User: How can a binder grip a site made largely of loops, where an exposed methionine and tryptophan lie among charged side chains and open backbone groups? The target is bacterial thioredoxin, and the binder is an 87-residue minibinder.

Target: MAIDATAETFDKDVQGSMTIVDFWAPWCGPCKMMEPAMQNLEKQYGDKIKFVRMNVDGNQEIAQRYKVMSVPSLVLFKDGQAKEKVTGYYPEAKLAHYFERKITE

Starting binder: DEEEFYRLLDSVESERDLRRFLRVNDRIARRIDREGDNERLFNRIVRRISRISRRRARRIARLLERLEIGPYSGYPEVRWLVKKRAQ

Predicted structure:
Amino acid sequence: MAIDATAETFDKDVQGSMTIVDFWAPWCGPCKMMEPAMQNLEKQYGDKIKFVRMNVDGNQEIAQRYKVMSVPSLVLFKDGQAKEKVTGYYPEAKLAHYFERKITE
Amino acid sequence: DEEEFYRLLDSVESERDLRRFLRVNDRIARRIDREGDNERLFNRIVRRISRISRRRARRIARLLERLEIGPYSGYPEVRWLVKKRAQ
């Protein structure tokens, strides 16, 4: 089960060797469409990647910190530091390929 | 790209106008993803949105609420700033 971060817990939640943060909003249709794929990918990659969700609704300061202008957006953290941001909706297969590539780098 | 963003921001009146503007917003978001030093670009955009007229902000905010049902990406920065300005 992915971690639902808050503004207060975010800095702790992104710690770890590899964390993916899913920036989303309740009013975001494509975010909801991507959710089942992210749940499946957590089952598949959860032992190597920590999955975190950040609801941007009411958490504008966190979204602004990472320059999130569109949701869904994924931010990859390594050792607690943001390394890459990927904006937009992607099908499960493309996300799996992205995660495989990042795990093997 | 940036100039098109500002031109469209200043001229949005219809749902069609807003959809065109939001496609440009998505292009800029992906540019921000790729650029290592993107803080100045992001800050310029935030500042420009914050300076639109209250009338325009109210118009865009109403249009954005109608679009949230559709297949488009969410737009947290634009949505937040125009709603704040519309108040």

Advisor: It must cover greasy surface while satisfying polar groups that lose their water. At the start, binder helices 2 and 3 surround target Met69, while a loop and helix 5 lie by target Trp27. All structures and outcomes here are computed, not measured, with each effect judged by comparing predicted interfaces.

User: The first round is D33E/Y72R/E77I. What happens?

Advisor: It ranks far worse than the start. Binder Asp33 originally forms a salt bridge with target Lys85 and hydrogen bonds with target Thr87, while Tyr72 grazes target Pro30 and Glu77 bonds to target Gln64. The variant cannot be placed reliably, and no single change can be blamed.

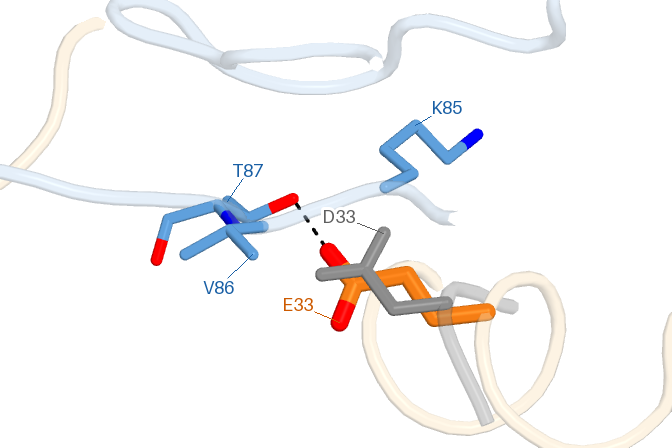
D33E beside target Lys85, Val86 and Thr87, with the old side chain gray, the new one orange and target residues blue. Throughout, dashed lines are the polar contacts of just the one model drawn; a bond that most other predictions lack is treated as absent in the text.

User: And N25I/Y72P/E77S?

Advisor: The modelled interaction gets much weaker, with no dependable structure. Isoleucine cannot reproduce the hydrogen bond from binder Asn25 to the target's Met69 backbone, serine may fall short of target Gln64, and proline restricts the loop. Any of these could contribute.

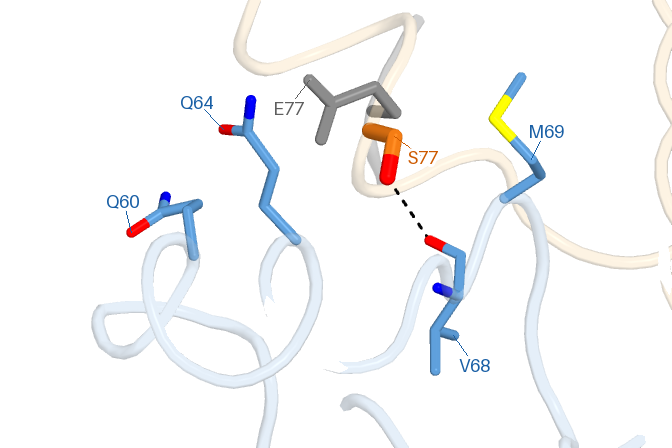
E77S with target Gln60, Gln64, Val68 and Met69.

User: What about A61L/I69G/W80F?

Advisor: This ranks better and becomes the best design so far. Binder Gly69 gains a backbone hydrogen bond with target Trp27, perhaps because glycine lets the loop bend as isoleucine cannot. Binder Phe80 rests against target Gln60 as tryptophan did, and position 61 still makes no lasting contact. The credit cannot be divided.

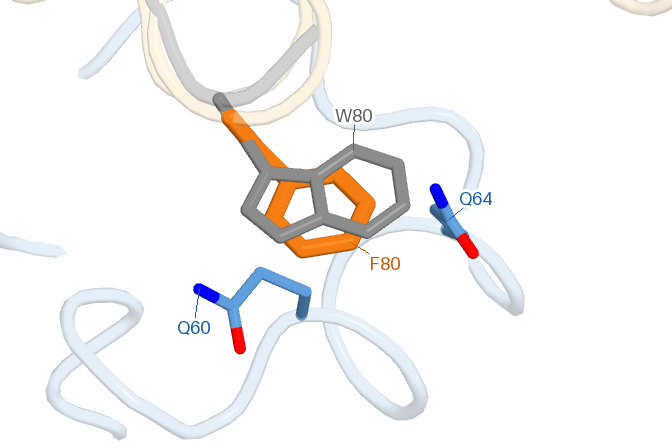
W80F with target Gln60 and Gln64.

User: Building on that, D33L/G74N?

Advisor: It is far inferior by the score, and its placement is uncertain. Leucine lacks the carboxylate that binder Asp33 offers target Lys85 and Thr87. Binder Gly74 pairs backbones with target Val71, an arrangement that a side chain might strain.

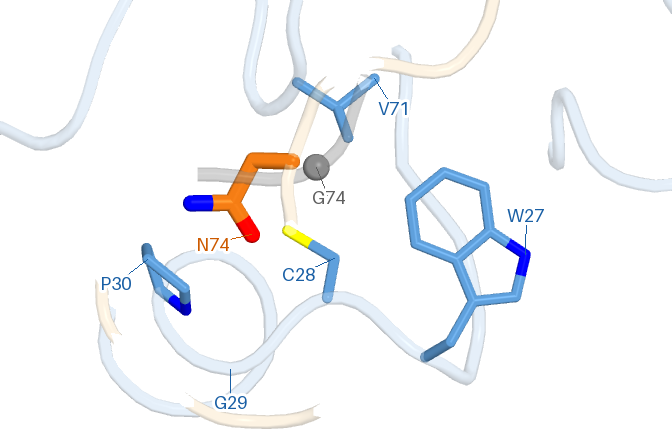
G74N with target Trp27, Pro30 and Val71.

User: What does P76W do alone?

Advisor: It is predicted to be very harmful. Binder Pro76, in helix 5, nestles among target Trp27, Val56, Met69, Ser70 and Val71. Tryptophan finds other partners but leaves target Trp27 and Val71, and binder Asn25 loses its bond to the target backbone. The larger ring probably shifts the binder.

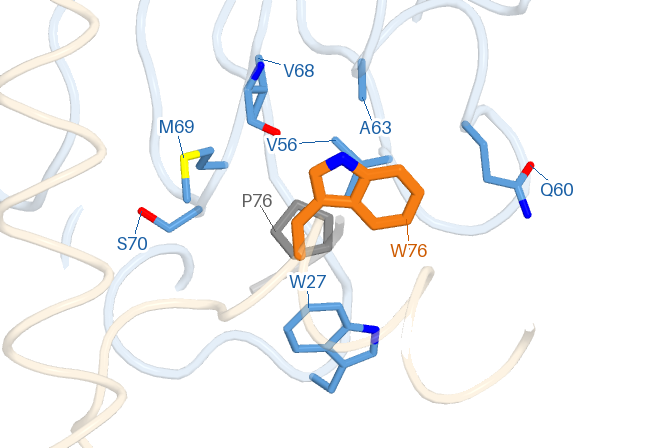
P76W with target Trp27, Val56, Gln60 and Met69.

User: How does F42L/E77F fare?

Advisor: The modelled interaction gets stronger, so both changes carry forward. Binder position 77 trades a hydrogen bond with target Gln64 for an aromatic ring against target Met69, a good chemical match for methionine. In helix 3, binder Leu42 keeps target Lys67 and Met69 but no longer reaches Gln64.

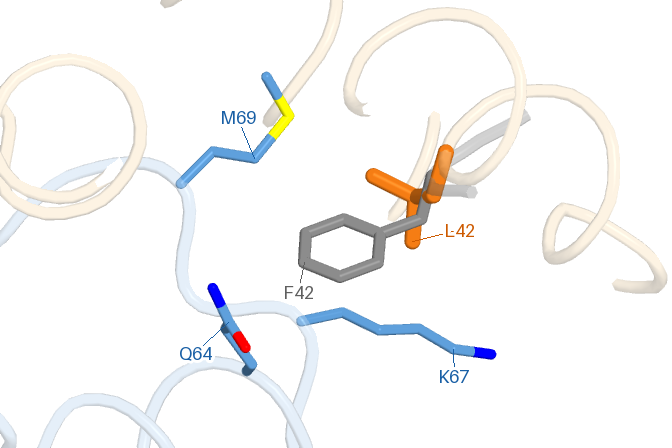
F42L with target Gln64, Lys67 and Met69.

User: And L42F, putting phenylalanine back?

Advisor: That is superior by the score and becomes the best design so far. The ring again spans target Gln64, Lys67 and Met69, and binder Arg79 gains a salt bridge to target Asp57. Only E77F now separates this design from that of round three, so it earns the gain between them.

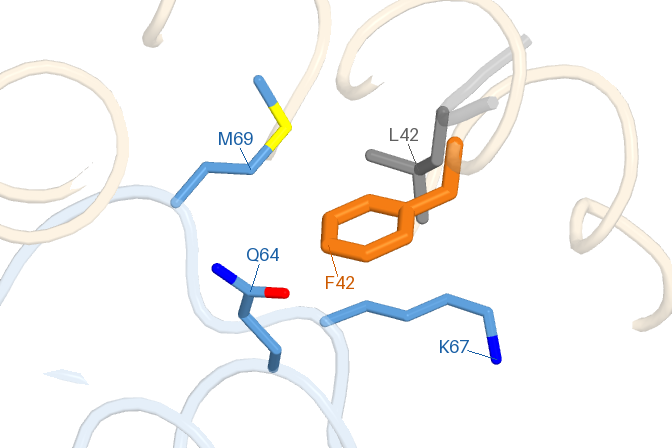
L42F with target Gln64, Lys67 and Met69.

User: What comes of D26A/E39Q?

Advisor: It ranks far worse. Alanine removes binder Asp26's hydrogen bond to target Ser70. Binder Gln39 still bonds to target Lys67, but without glutamate's salt bridge. The lost charge pairing may matter, though this round does not isolate it.

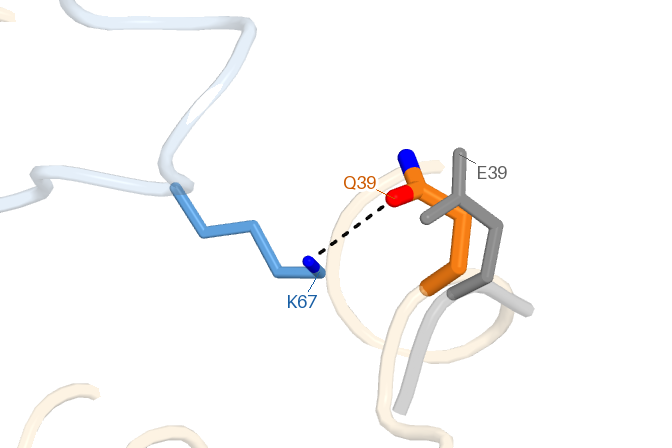
E39Q with target Lys67.

User: And F42Y/P76W/F80R?

Advisor: Together they are predicted to be very harmful. Binder Tyr42 loses touch with target Gln64, while Arg80 stays against target Gln60. With Trp76 present, binder Asn25 again loses its bond to target Met69, suggesting the same crowding as before.

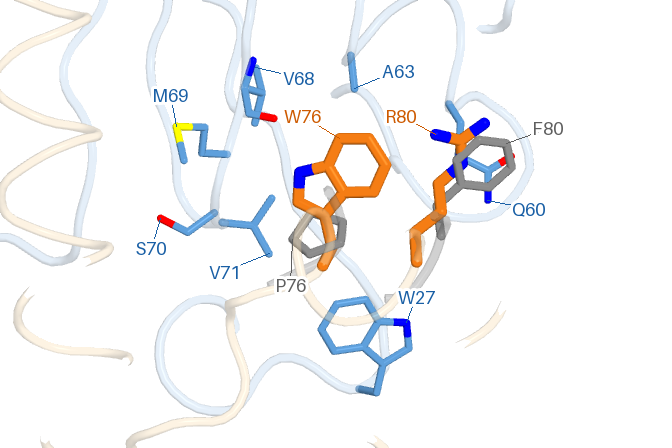
P76W/F80R with target Trp27, Gln60, Val68 and Ser70.

User: What about D26S/Y75A?

Advisor: The pair is predicted to be harmless, ranking about level, and is not kept. Binder Asp26 and Tyr75 both engage target Ser70, whereas their smaller replacements only skim the target. A backbone hydrogen bond from binder Gly74 to that serine may compensate.

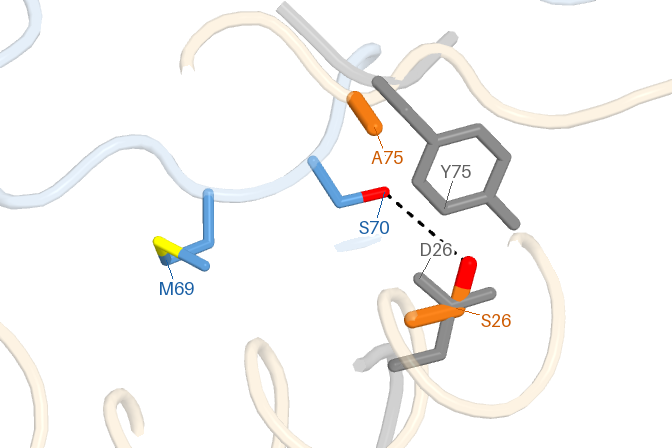
D26S/Y75A with target Met69 and Ser70.

User: And P71I?

Advisor: The modelled interaction becomes much weaker. Either loop residue only brushes target Pro30, so local contacts do not explain it. Binder Arg79 loses its salt bridge and Asn25 its packing against target Met69, so proline's rigidity may help position other residues.

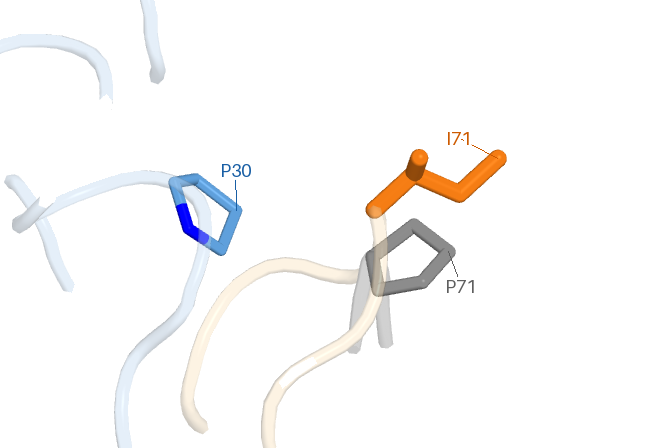
P71I with target Pro30.

User: How does Y75Q compare?

Advisor: It ranks worse. Glutamine makes only glancing contact where tyrosine leaned on target Ser70, and binder Ser73 loses its bonds to the backbone of target Trp27 and Gly29. Since alanine is tolerated here alongside D26S, a disturbed loop seems a likelier cause than the missing ring.

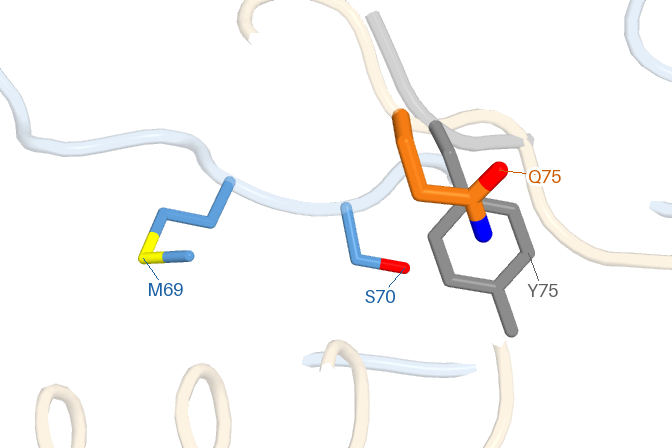
Y75Q with target Met69 and Ser70.

User: What happens with N25I/F77Y?

Advisor: By the score, it is far inferior. Binder Ile25 touches target Met69 but cannot bond to its backbone. Binder Tyr77 leaves that methionine and hydrogen bonds with target Gln60 and Gln64. Those new bonds apparently fail to offset a looser hold on the methionine.

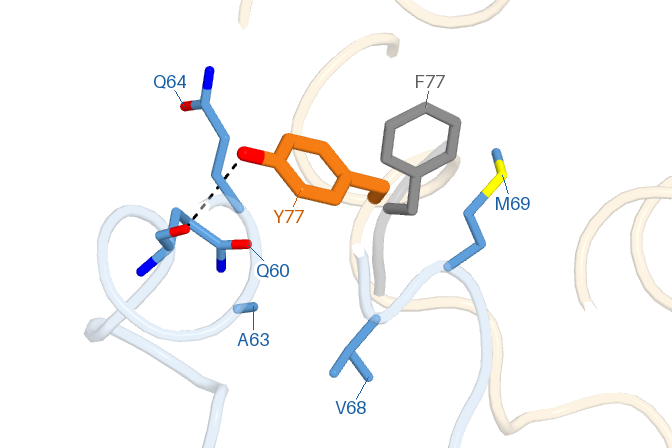
F77Y with target Gln60, Ala63, Gln64 and Met69.

User: And F42G/P71V?

Advisor: This ranks much worse. Glycine strips away the ring covering target Gln64, Lys67 and Met69, and binder Glu39 loses its salt bridge. Binder Val71 hardly meets the target, but replacing that proline may carry its own cost.

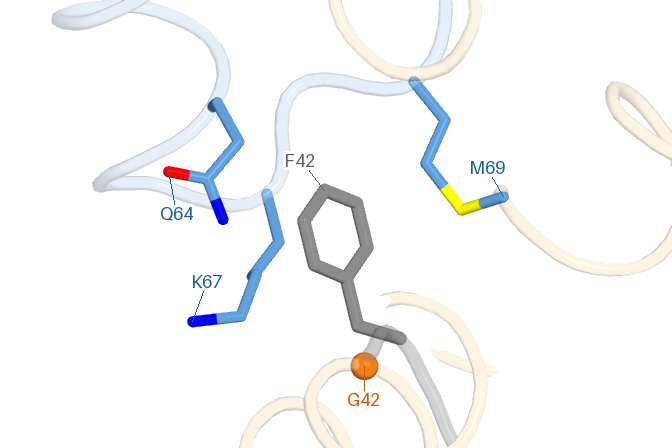
F42G with target Gln64, Lys67 and Met69.

User: What does I28T do?

Advisor: It weakens the modelled interaction. Binder Thr28, in helix 2, still contacts target Met69, but a smaller, more polar side chain probably shields it less well. Binder Asn25 also stops packing against that methionine.

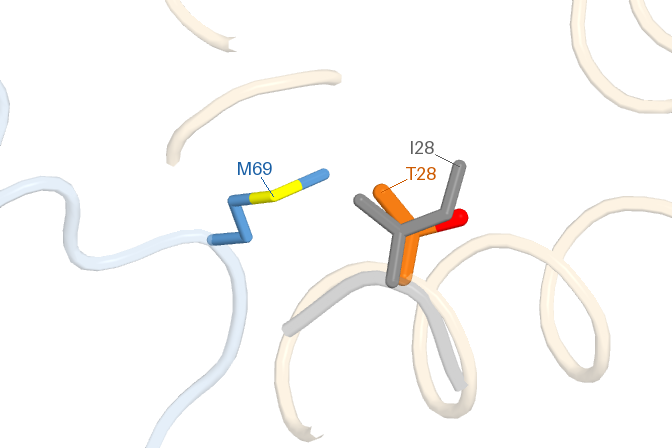
I28T with target Met69.

User: How about E68R/R79L/F80H?

Advisor: The predicted harm is large. Binder Glu68 and Arg79 both lie against target Trp27, and neither replacement keeps a stable contact. Binder His80 reaches that tryptophan and bonds to target Asp57 and Gln60, but this seemingly cannot replace the binder's lost Arg79 salt bridge and Gly69 backbone bond.

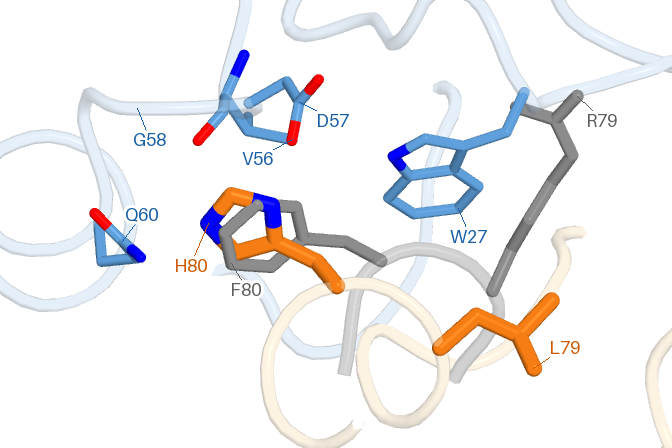
R79L/F80H with target Trp27, Asp57 and Gln60, the old binder overlaid on the new pose.

User: And E15P/N25F/D26Q?

Advisor: It ranks far worse. Binder Gln26 preserves the bond to target Ser70, but Phe25 meets target Met69 without bonding to its backbone, and binder Ile28 loses contact there. Binder position 15 has no steady target contact either way, though proline could affect helix 2.

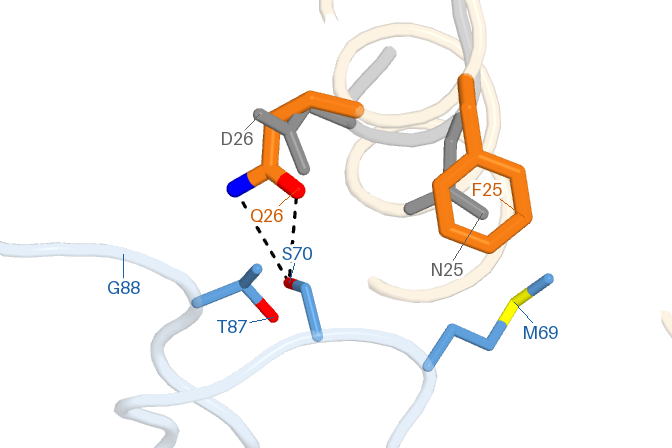
N25F/D26Q with target Met69, Ser70 and Thr87.

User: Which design is best overall?

Advisor: The one from round seven, carrying A61L/I69G/E77F/W80F. It ranks far better than the start, and its interface is predicted with confidence.

Final binder: DEEEFYRLLDSVESERDLRRFLRVNDRIARRIDREGDNERLFNRIVRRISRISRRRARRILRLLERLEGGPYSGYPFVRFLVKKRAQ

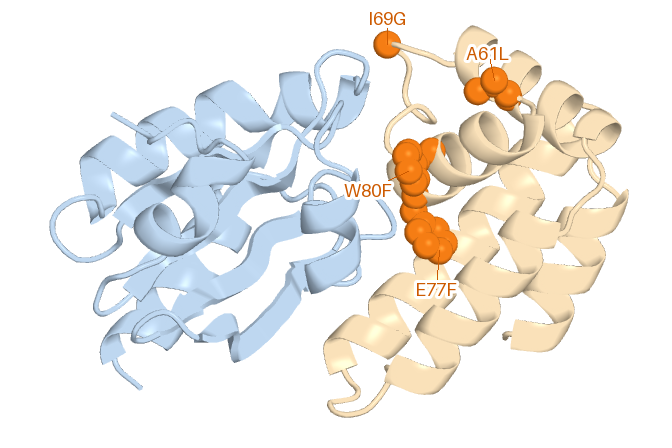
The final complex, with the target pale blue, the binder pale orange and side chains differing from the start as orange spheres.

User: So what does this target want?

Advisor: The predictions favor hydrophobic cover for target Met69 from binder Ile28, Phe42 and Phe77, with Asn25 bonding to that methionine's backbone. Near target Trp27, they favor a compact binder Pro76 and a loop that keeps Pro71 and reaches the target backbone through Gly69, Ser73 and Gly74. Around these, binder Asp33, Glu39 and Arg79 pair with target Lys85, Lys67 and Asp57, respectively. Support for those charges and for binder Asn25 comes only from combined changes.

On the binder, positions 26 and 75 tolerate serine and alanine together. The predictions argue against bulk at 76, smaller side chains at 28 or 42, glutamine at 75, and replacing Pro71, however little of the target it touches.